# Substitutions in a minibinder against phosphocarrier protein HPr

The target is the phosphocarrier protein HPr from Actinomycetes.

Target sequence: MPDRSVVIASANGLHARPASLFVQAVAASGLAVELTRGDKTLNASSILGLISLGLQHGDEVTLHAEGDNADAVLDDLAGFLGTDHDA

Starting binder sequence: SARRRRYWRRFERLLRREPPADRERIYEAARRGDGAALRRAIIEVFGEDRDMETLEFLAEFIDFLDEESQ

Structure prediction before any mutation:
Amino acid sequence: MPDRSVVIASANGLHARPASLFVQAVAASGLAVELTRGDKTLNASSILGLISLGLQHGDEVTLHAEGDNADAVLDDLAGFLGTDHDA
Amino acid sequence: SARRRRYWRRFERLLRREPPADRERIYEAARRGDGAALRRAIIEVFGEDRDMETLEFLAEFIDFLDEESQ
């Protein structure tokens, strides 16, 4: 199953700066990546969508993608979210 | 503050290009001091059909507004 769960590590959550970098990585992957938090799912390439979720430090999200390299893409994206960009 | 003035000045330049009804929705939420409504109105008015630079600024502006409401 091409899903990956990760806990947001950035001390100030997924604010505009890390959110912009994450969206660029999703776009560069060429895959349709979905992000789920609780009962909300959105396209992970939507920076205003991501900001609207209010993702905080310690929130758990799930990434979903399909495609030939989905496992590698999801590993990279989860690694990004699991890194504290505010340290 | 200079930071607040800079953010609002740039945001208002973007807002001037929007239809009057959309501008009114934004200013109405701002007048009420309803941060959640203001955030929602910004997302609804500007959506995703903008260039990336504009969307990145709007995300930064929303972050700024959230910081002020803490």

All structures and outcomes here are predicted rather than measured, and real binding may differ.

## 1. R39T+I43L+E60S

According to the prediction, the R39T+I43L+E60S variant binds about as well as the starting design, which remains the reference. The substitutions replace charged residues in binder helices 3 and 4 with small polar ones and exchange an isoleucine in helix 3 for its isomer. Neither design can be placed reliably on the target, so there are no contacts to compare.

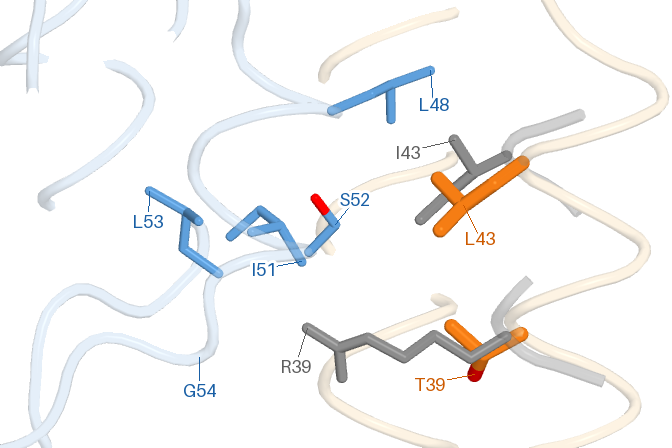
I43L and R39T, with old side chains in gray, new ones in orange, and target residues including Leu48, Ile51 and Ser52 in blue. These views use one predicted model apiece and draw its polar contacts as dashes; the text counts only contacts that most of the models share.

## 2. E48K

Taken on its own, E48K is predicted to disfavor binding, and it is set aside. It reverses a charge in the binder loop between helices 3 and 4. A positive charge may suit this loop less well than a negative one, but without a dependable pose for either design, the loss cannot be traced to a contact.

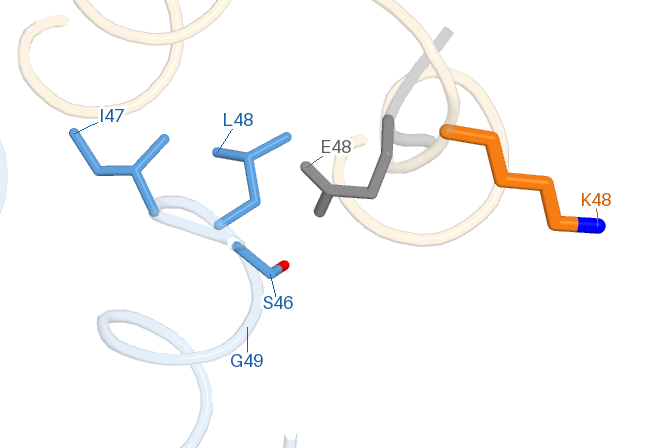
E48K with target residues Ser46, Ile47, Leu48 and Gly49.

## 3. G47E+E56V

G47E+E56V is computed to be a probable improvement and becomes the reference. The binder now takes up a defined position on the target. Its Val56, in helix 4, rests against target Ser20, while its Glu47, in helix 3, has no lasting partner. Replacing a carboxylate with a compact nonpolar group plausibly makes position 56 easier to bury, although the effects of the two substitutions cannot be separated.

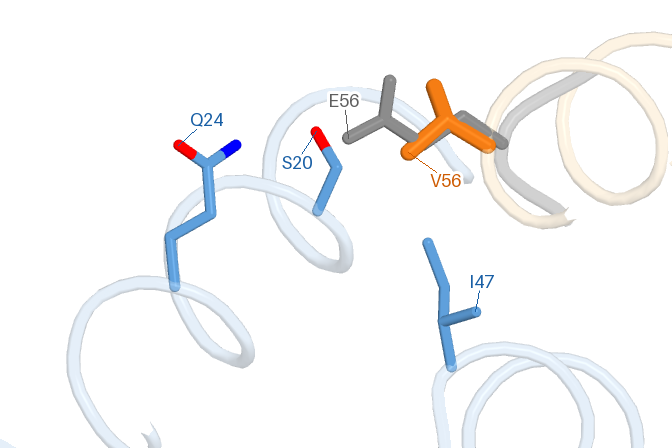
E56V with target residues Ser20, Gln24 and Ile47.

## 4. R39L

The predicted affinity of R39L declines from that of the reference. Binder Arg39, in helix 3, forms a hydrogen bond to the backbone of target Ile51. A leucine side chain is shorter and cannot donate such a bond, and the variant has no well-defined pose. The reach and polar tip of arginine probably help to locate the helix, and Arg39 is retained.

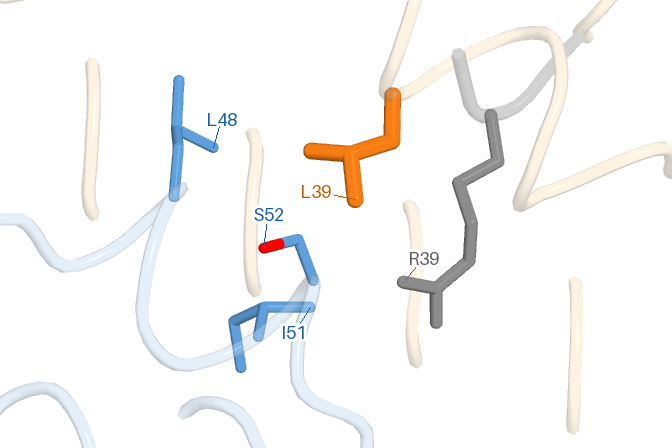
R39L with target residues Leu48, Ile51 and Ser52.

## 5. E48D

Should the binder carry E48D, its affinity is expected to hold roughly steady, so the reference stands. Binder Glu48 lies against target Ser46 and Leu48, hydrogen bonding to the serine and to the leucine backbone. The shorter aspartate keeps none of these contacts, and binder Ala59 also loses touch with target Ile51. These losses seem to cost little, and the loop's charge may matter more than its exact contacts.

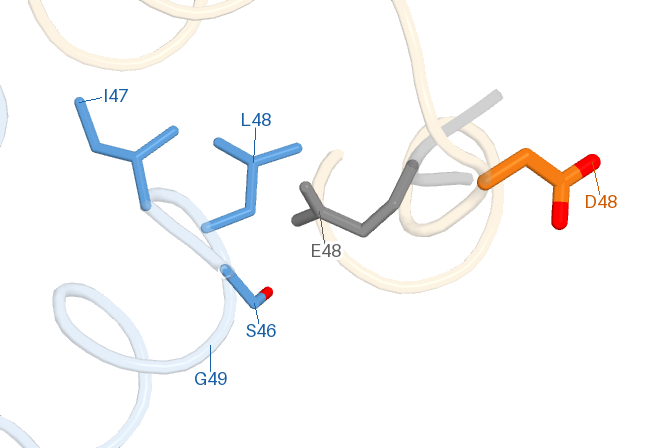
E48D with target residues Ser46, Ile47, Leu48 and Gly49.

## 6. L55R+A59S

Modelling suggests that L55R+A59S greatly hinders recognition of the target, and the pair is discarded. In binder helix 4, Leu55 meets target Ile47 and Leu48, while binder Ala59 nestles among target Ala16, Ile47 and Ile51. The variant cannot be placed with confidence. Burying a guanidinium group or a hydroxyl against this nonpolar patch could be costly, and either substitution may be responsible.

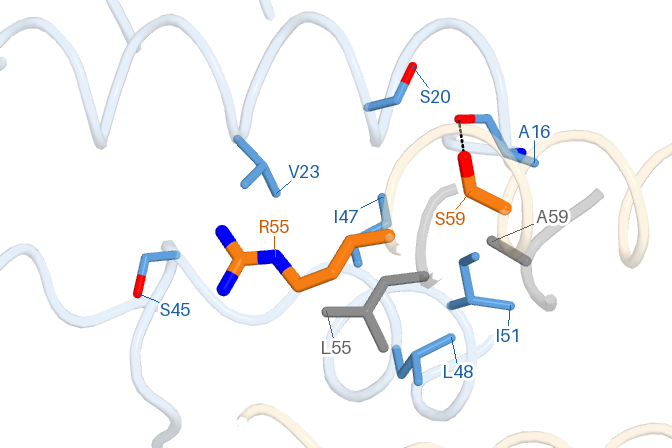
A59S and L55R with target residues including Ala16, Ile47, Leu48 and Ile51.

## 7. A59N

The A59N variant is predicted to bind far worse than the reference. The packing of binder Ala59 against target Ala16, Ile47 and Ile51 gives way to an uncertain pose. Asparagine is larger than alanine, and its amide needs hydrogen bonds that these side chains cannot supply. The site appears to call for a small, nonpolar residue, and Ala59 stays.

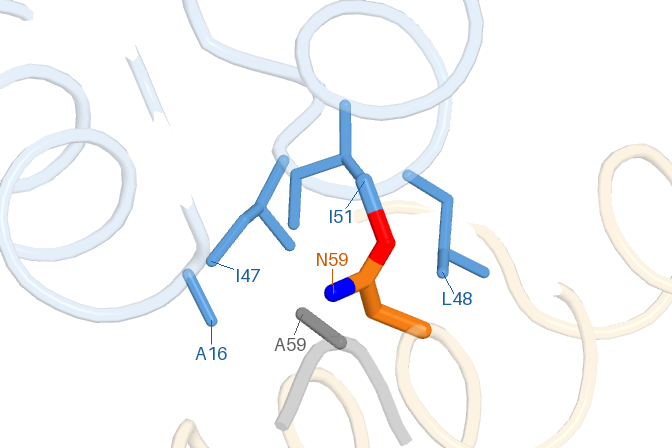
A59N with target residues Ala16, Ile47, Leu48 and Ile51.

## 8. M52F

By itself, M52F appears to favor binding in the model, and it enters the reference. Binder Met52, in helix 4, only grazes target Val23, whereas phenylalanine packs against both Val23 and Gln24 of the target. The broad, rigid ring probably covers this part of the target helix more fully than a flexible methionine, while giving up less freedom of movement.

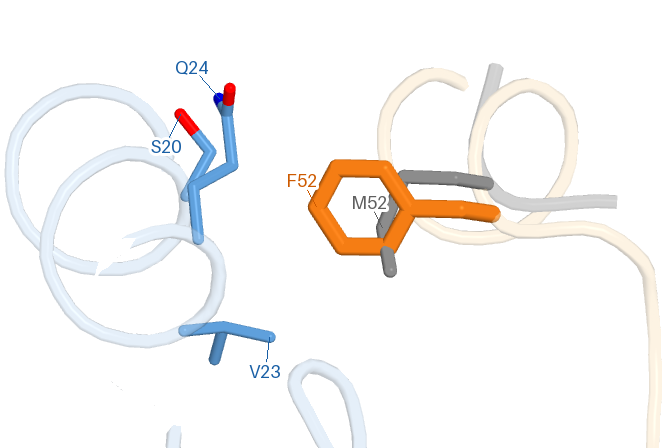
M52F with target residues Ser20, Val23 and Gln24.

## 9. A21E+F52L+V56E

For A21E+F52L+V56E, the prediction is a probable impairment, and none of the three is kept. Binder Leu52 fails to maintain the ring's contacts with target Val23 and Gln24. Binder Glu56 trades the packing of valine against target Ser20 for a hydrogen bond to it, while position 21, in binder helix 2, has no stable contact in either form. The new bond does not rescue the combination, though the share of each substitution is unresolved.

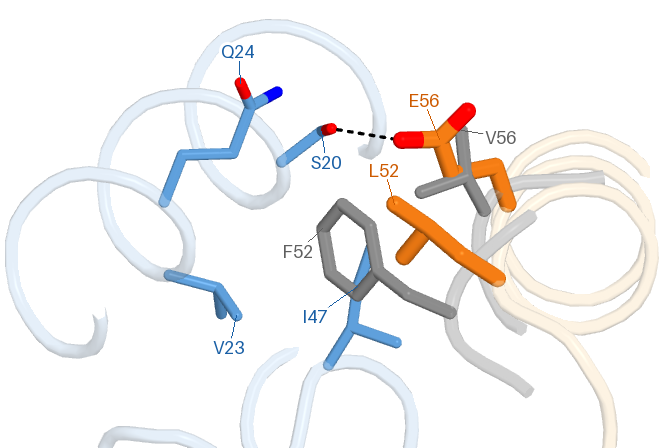
V56E and F52L with target residues Ser20, Val23, Gln24 and Ile47.

## 10. D63L

The computed affinity of D63L falls far below that of the reference. Binder Asp63, in helix 4, sits against target Ala16 and hydrogen bonds to its backbone. Leucine has a similar branched shape but cannot accept a bond from a backbone NH, and no reliable pose remains. The aspartate likely serves as a polar anchor, and it is kept.

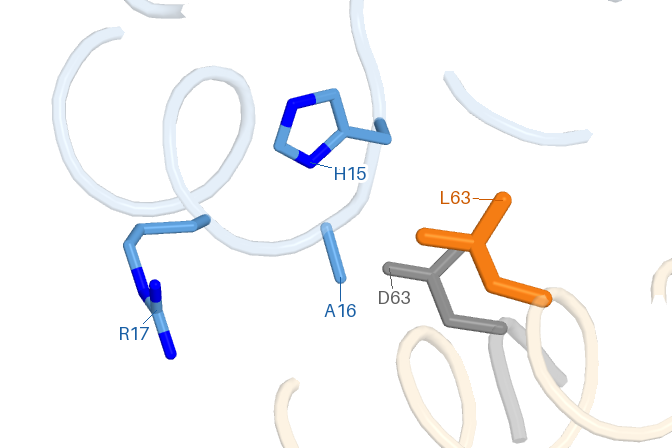
D63L with target residues His15, Ala16 and Arg17.

## 11. F52L

If the binder carries F52L alone, its affinity is expected to fall. Where binder Phe52 covers target Val23 and Gln24, leucine merely brushes the glutamine. Hydrophobic character alone seems insufficient, since both leucine and methionine trail the aromatic ring, which stays in the reference. This substitution could also account for the decline in variant 9.

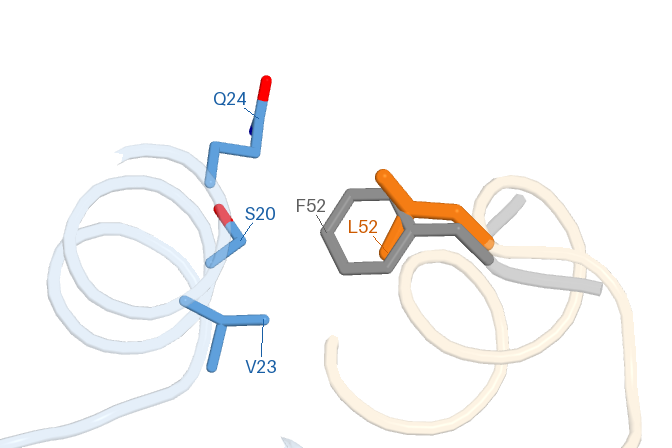
F52L with target residues Ser20, Val23 and Gln24.

## 12. P20A+V56P

The model suggests that P20A+V56P severely hinders recognition, and the reference is unchanged. Binder Pro20, in helix 2, has no persistent target contact, whereas binder Val56 leans on target Ser20. The variant finds no settled position. Suspicion falls on the new proline, which lacks the backbone NH needed within a helix, but this pair alone cannot establish the cause.

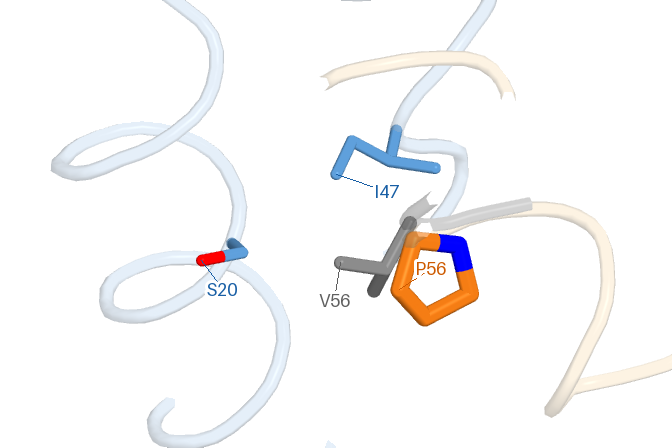
V56P with target Ser20 and Ile47, the variant being laid onto the earlier design's pose.

## 13. V56P

According to the prediction, the V56P variant binds far worse than the reference. The defined pose, with binder Val56 against target Ser20, is again lost, so this substitution suffices to explain variant 12. Proline probably distorts helix 4 and displaces the neighboring side chains that also face the target. Valine is retained.

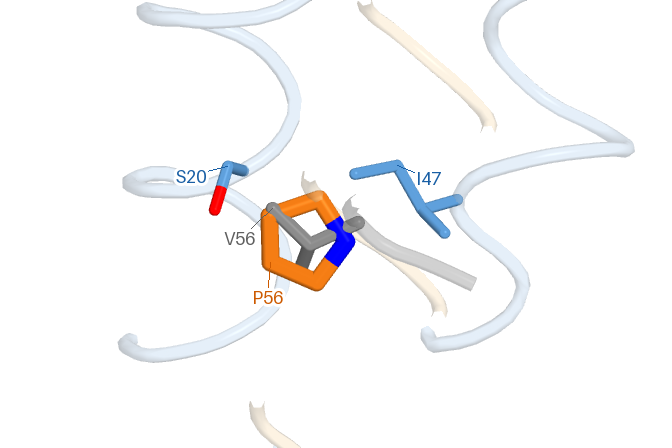
V56P with target residues Ser20 and Ile47.

## 14. F46M

In isolation, F46M appears to disfavor modelled binding, and it is not adopted. Binder Phe46, in helix 3, makes only glancing contact with target Leu48, and methionine makes none consistently. So small a difference hardly explains the result. The ring may also brace the binder's own fold beside the interface.

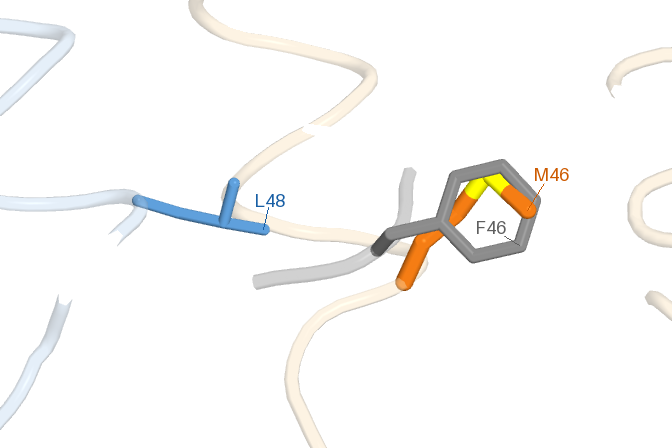
F46M with target residue Leu48.

## 15. L58A

L58A brings a probable improvement in predicted binding and is carried forward. Position 58, in binder helix 4, packs against target Leu48 as either leucine or alanine, so the contacts do not reveal the cause. The smaller side chain may leave more room for the target leucine, while alanine's strong helical tendency preserves the backbone.

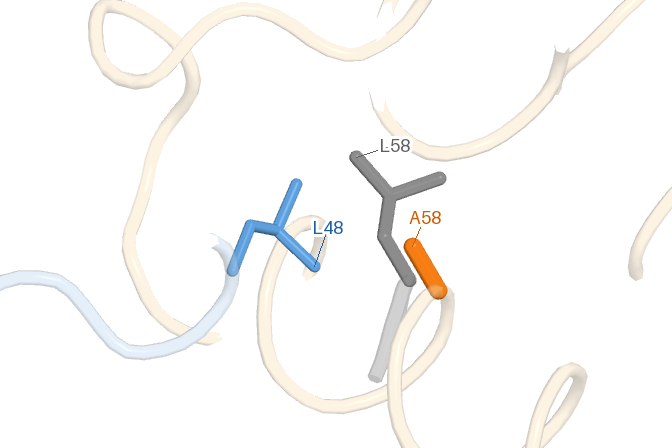
L58A with target residue Leu48.

## 16. E48H+A59V+E60F

The expected affinity of E48H+A59V+E60F shows a steep decline from the reference, which stands. In that reference, binder Glu48 no longer has a stable contact, binder Ala59 fits among target Ala16, Ile47 and Ile51, and binder Glu60 touches target Ala16. The variant has no trustworthy pose. Crowding by valine at position 59 would agree with variants 6 and 7, but the bulky phenylalanine or the loss of negative charge may also contribute.

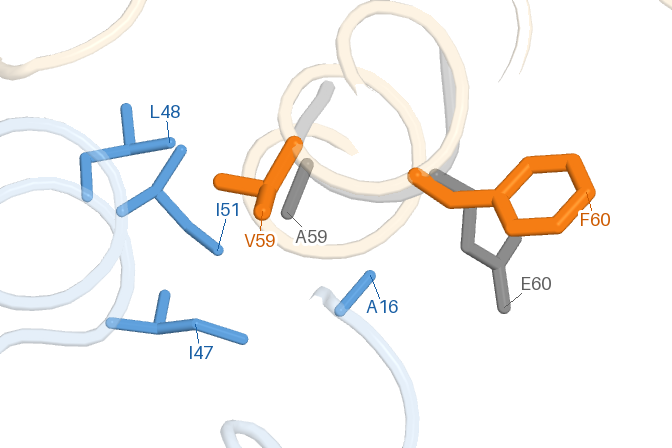
A59V and E60F with target Ala16, Ile47, Leu48 and Ile51, the variant being laid onto the earlier design's pose.

## 17. P20A+L55K

Should the binder carry P20A+L55K, its predicted affinity stays about level, and the reference is kept. Binder Lys55 packs against target Ile47 and Leu48 as leucine does, presumably using its methylene groups while its charged tip reaches water. Binder Phe52 gains contact with target Ile47, and binder position 20 remains without a steady partner. Positive charge at position 55 is therefore unlikely to explain variant 6 by itself.

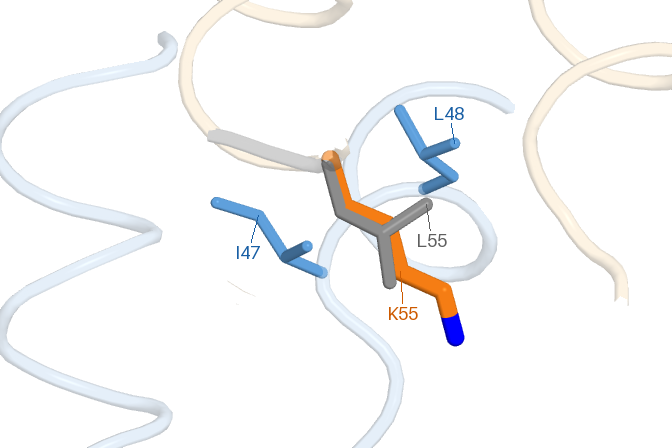
L55K with target residues Ile47 and Leu48.

## 18. D63L

Modelling suggests that D63L, now made in the reference containing Ala58, greatly hinders recognition. As in variant 10, removing the binder aspartate that touches target Ala16 and bonds to its backbone leaves the pose undetermined. The repetition supports an anchoring role, and Asp63 again stays.

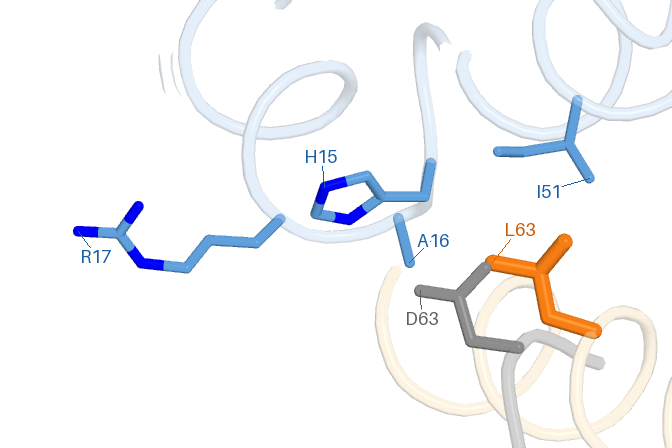
D63L with target residues His15, Ala16, Arg17 and Ile51.

## 19. F11M+P20A+L55K

The F11M+P20A+L55K variant is predicted to bind better than the reference and replaces it. Binder Lys55 again preserves the packing against target Ile47 and Leu48, and binder Phe52 again reaches target Ile47. Only F11M, in binder helix 1, distinguishes this design from variant 17, so it appears to supply the gain in this setting. Neither residue at position 11 steadily touches the target, which suggests an indirect effect, perhaps on how the binder's helices pack.

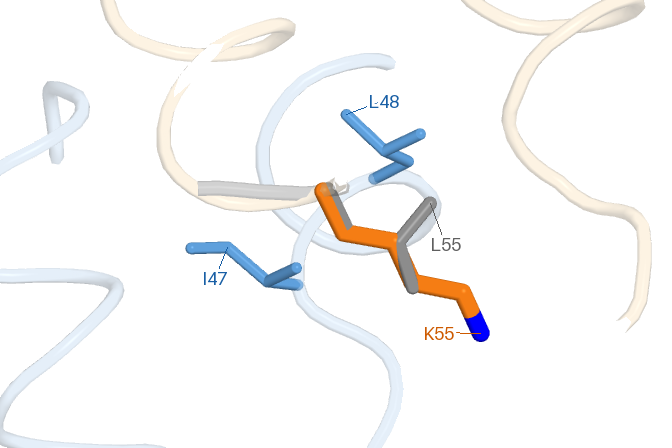
L55K with target residues Ile47 and Leu48.

## The resulting design

Variant 19 is the best design overall and is predicted to bind far better than the start. It carries F11M+P20A+G47E+M52F+L55K+E56V+L58A.

Final binder sequence: SARRRRYWRRMERLLRREPAADRERIYEAARRGDGAALRRAIIEVFEEDRDFETKVFAAEFIDFLDEESQ

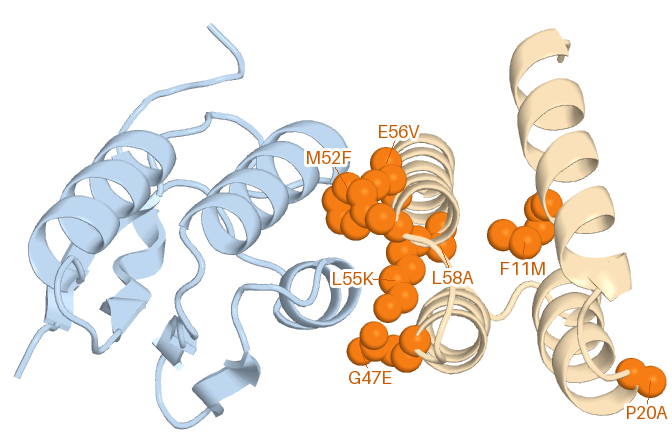
The whole final complex, with the target in pale blue, the binder in pale orange and the side chains that differ from the start as orange spheres.

## What HPr asks of a binder

The predictions favor an unbroken helix 4 presenting a mostly nonpolar face to the target. At its center they prefer small side chains: binder Ala59 against target Ala16, Ile47 and Ile51, and binder Ala58 against target Leu48. Around these, binder Val56 meets target Ser20, and binder Ile62 meets target Ile51. Binder position 55 accepts leucine or lysine, both of which can lay an aliphatic stretch across target Ile47 and Leu48.

One end of this face favors an aromatic ring, with binder Phe52 spanning target Ser20, Val23, Gln24 and Ile47. The other favors a hydrogen bond acceptor, with binder Asp63 engaging target His15 and the backbone of target Ala16. From helix 3, binder Arg39 donates a bond to the backbone of target Ile51, and binder Ile43 rests on target Ser52. The binder's Phe46 and Met11 are also preferred, despite little or no direct contact.

In the binder, the predictions argue against proline at 56, larger or more polar residues at 59, leucine in place of the hydrogen bonding residues at 39 and 63, lysine at 48, and loss of the ring at 46 or 52.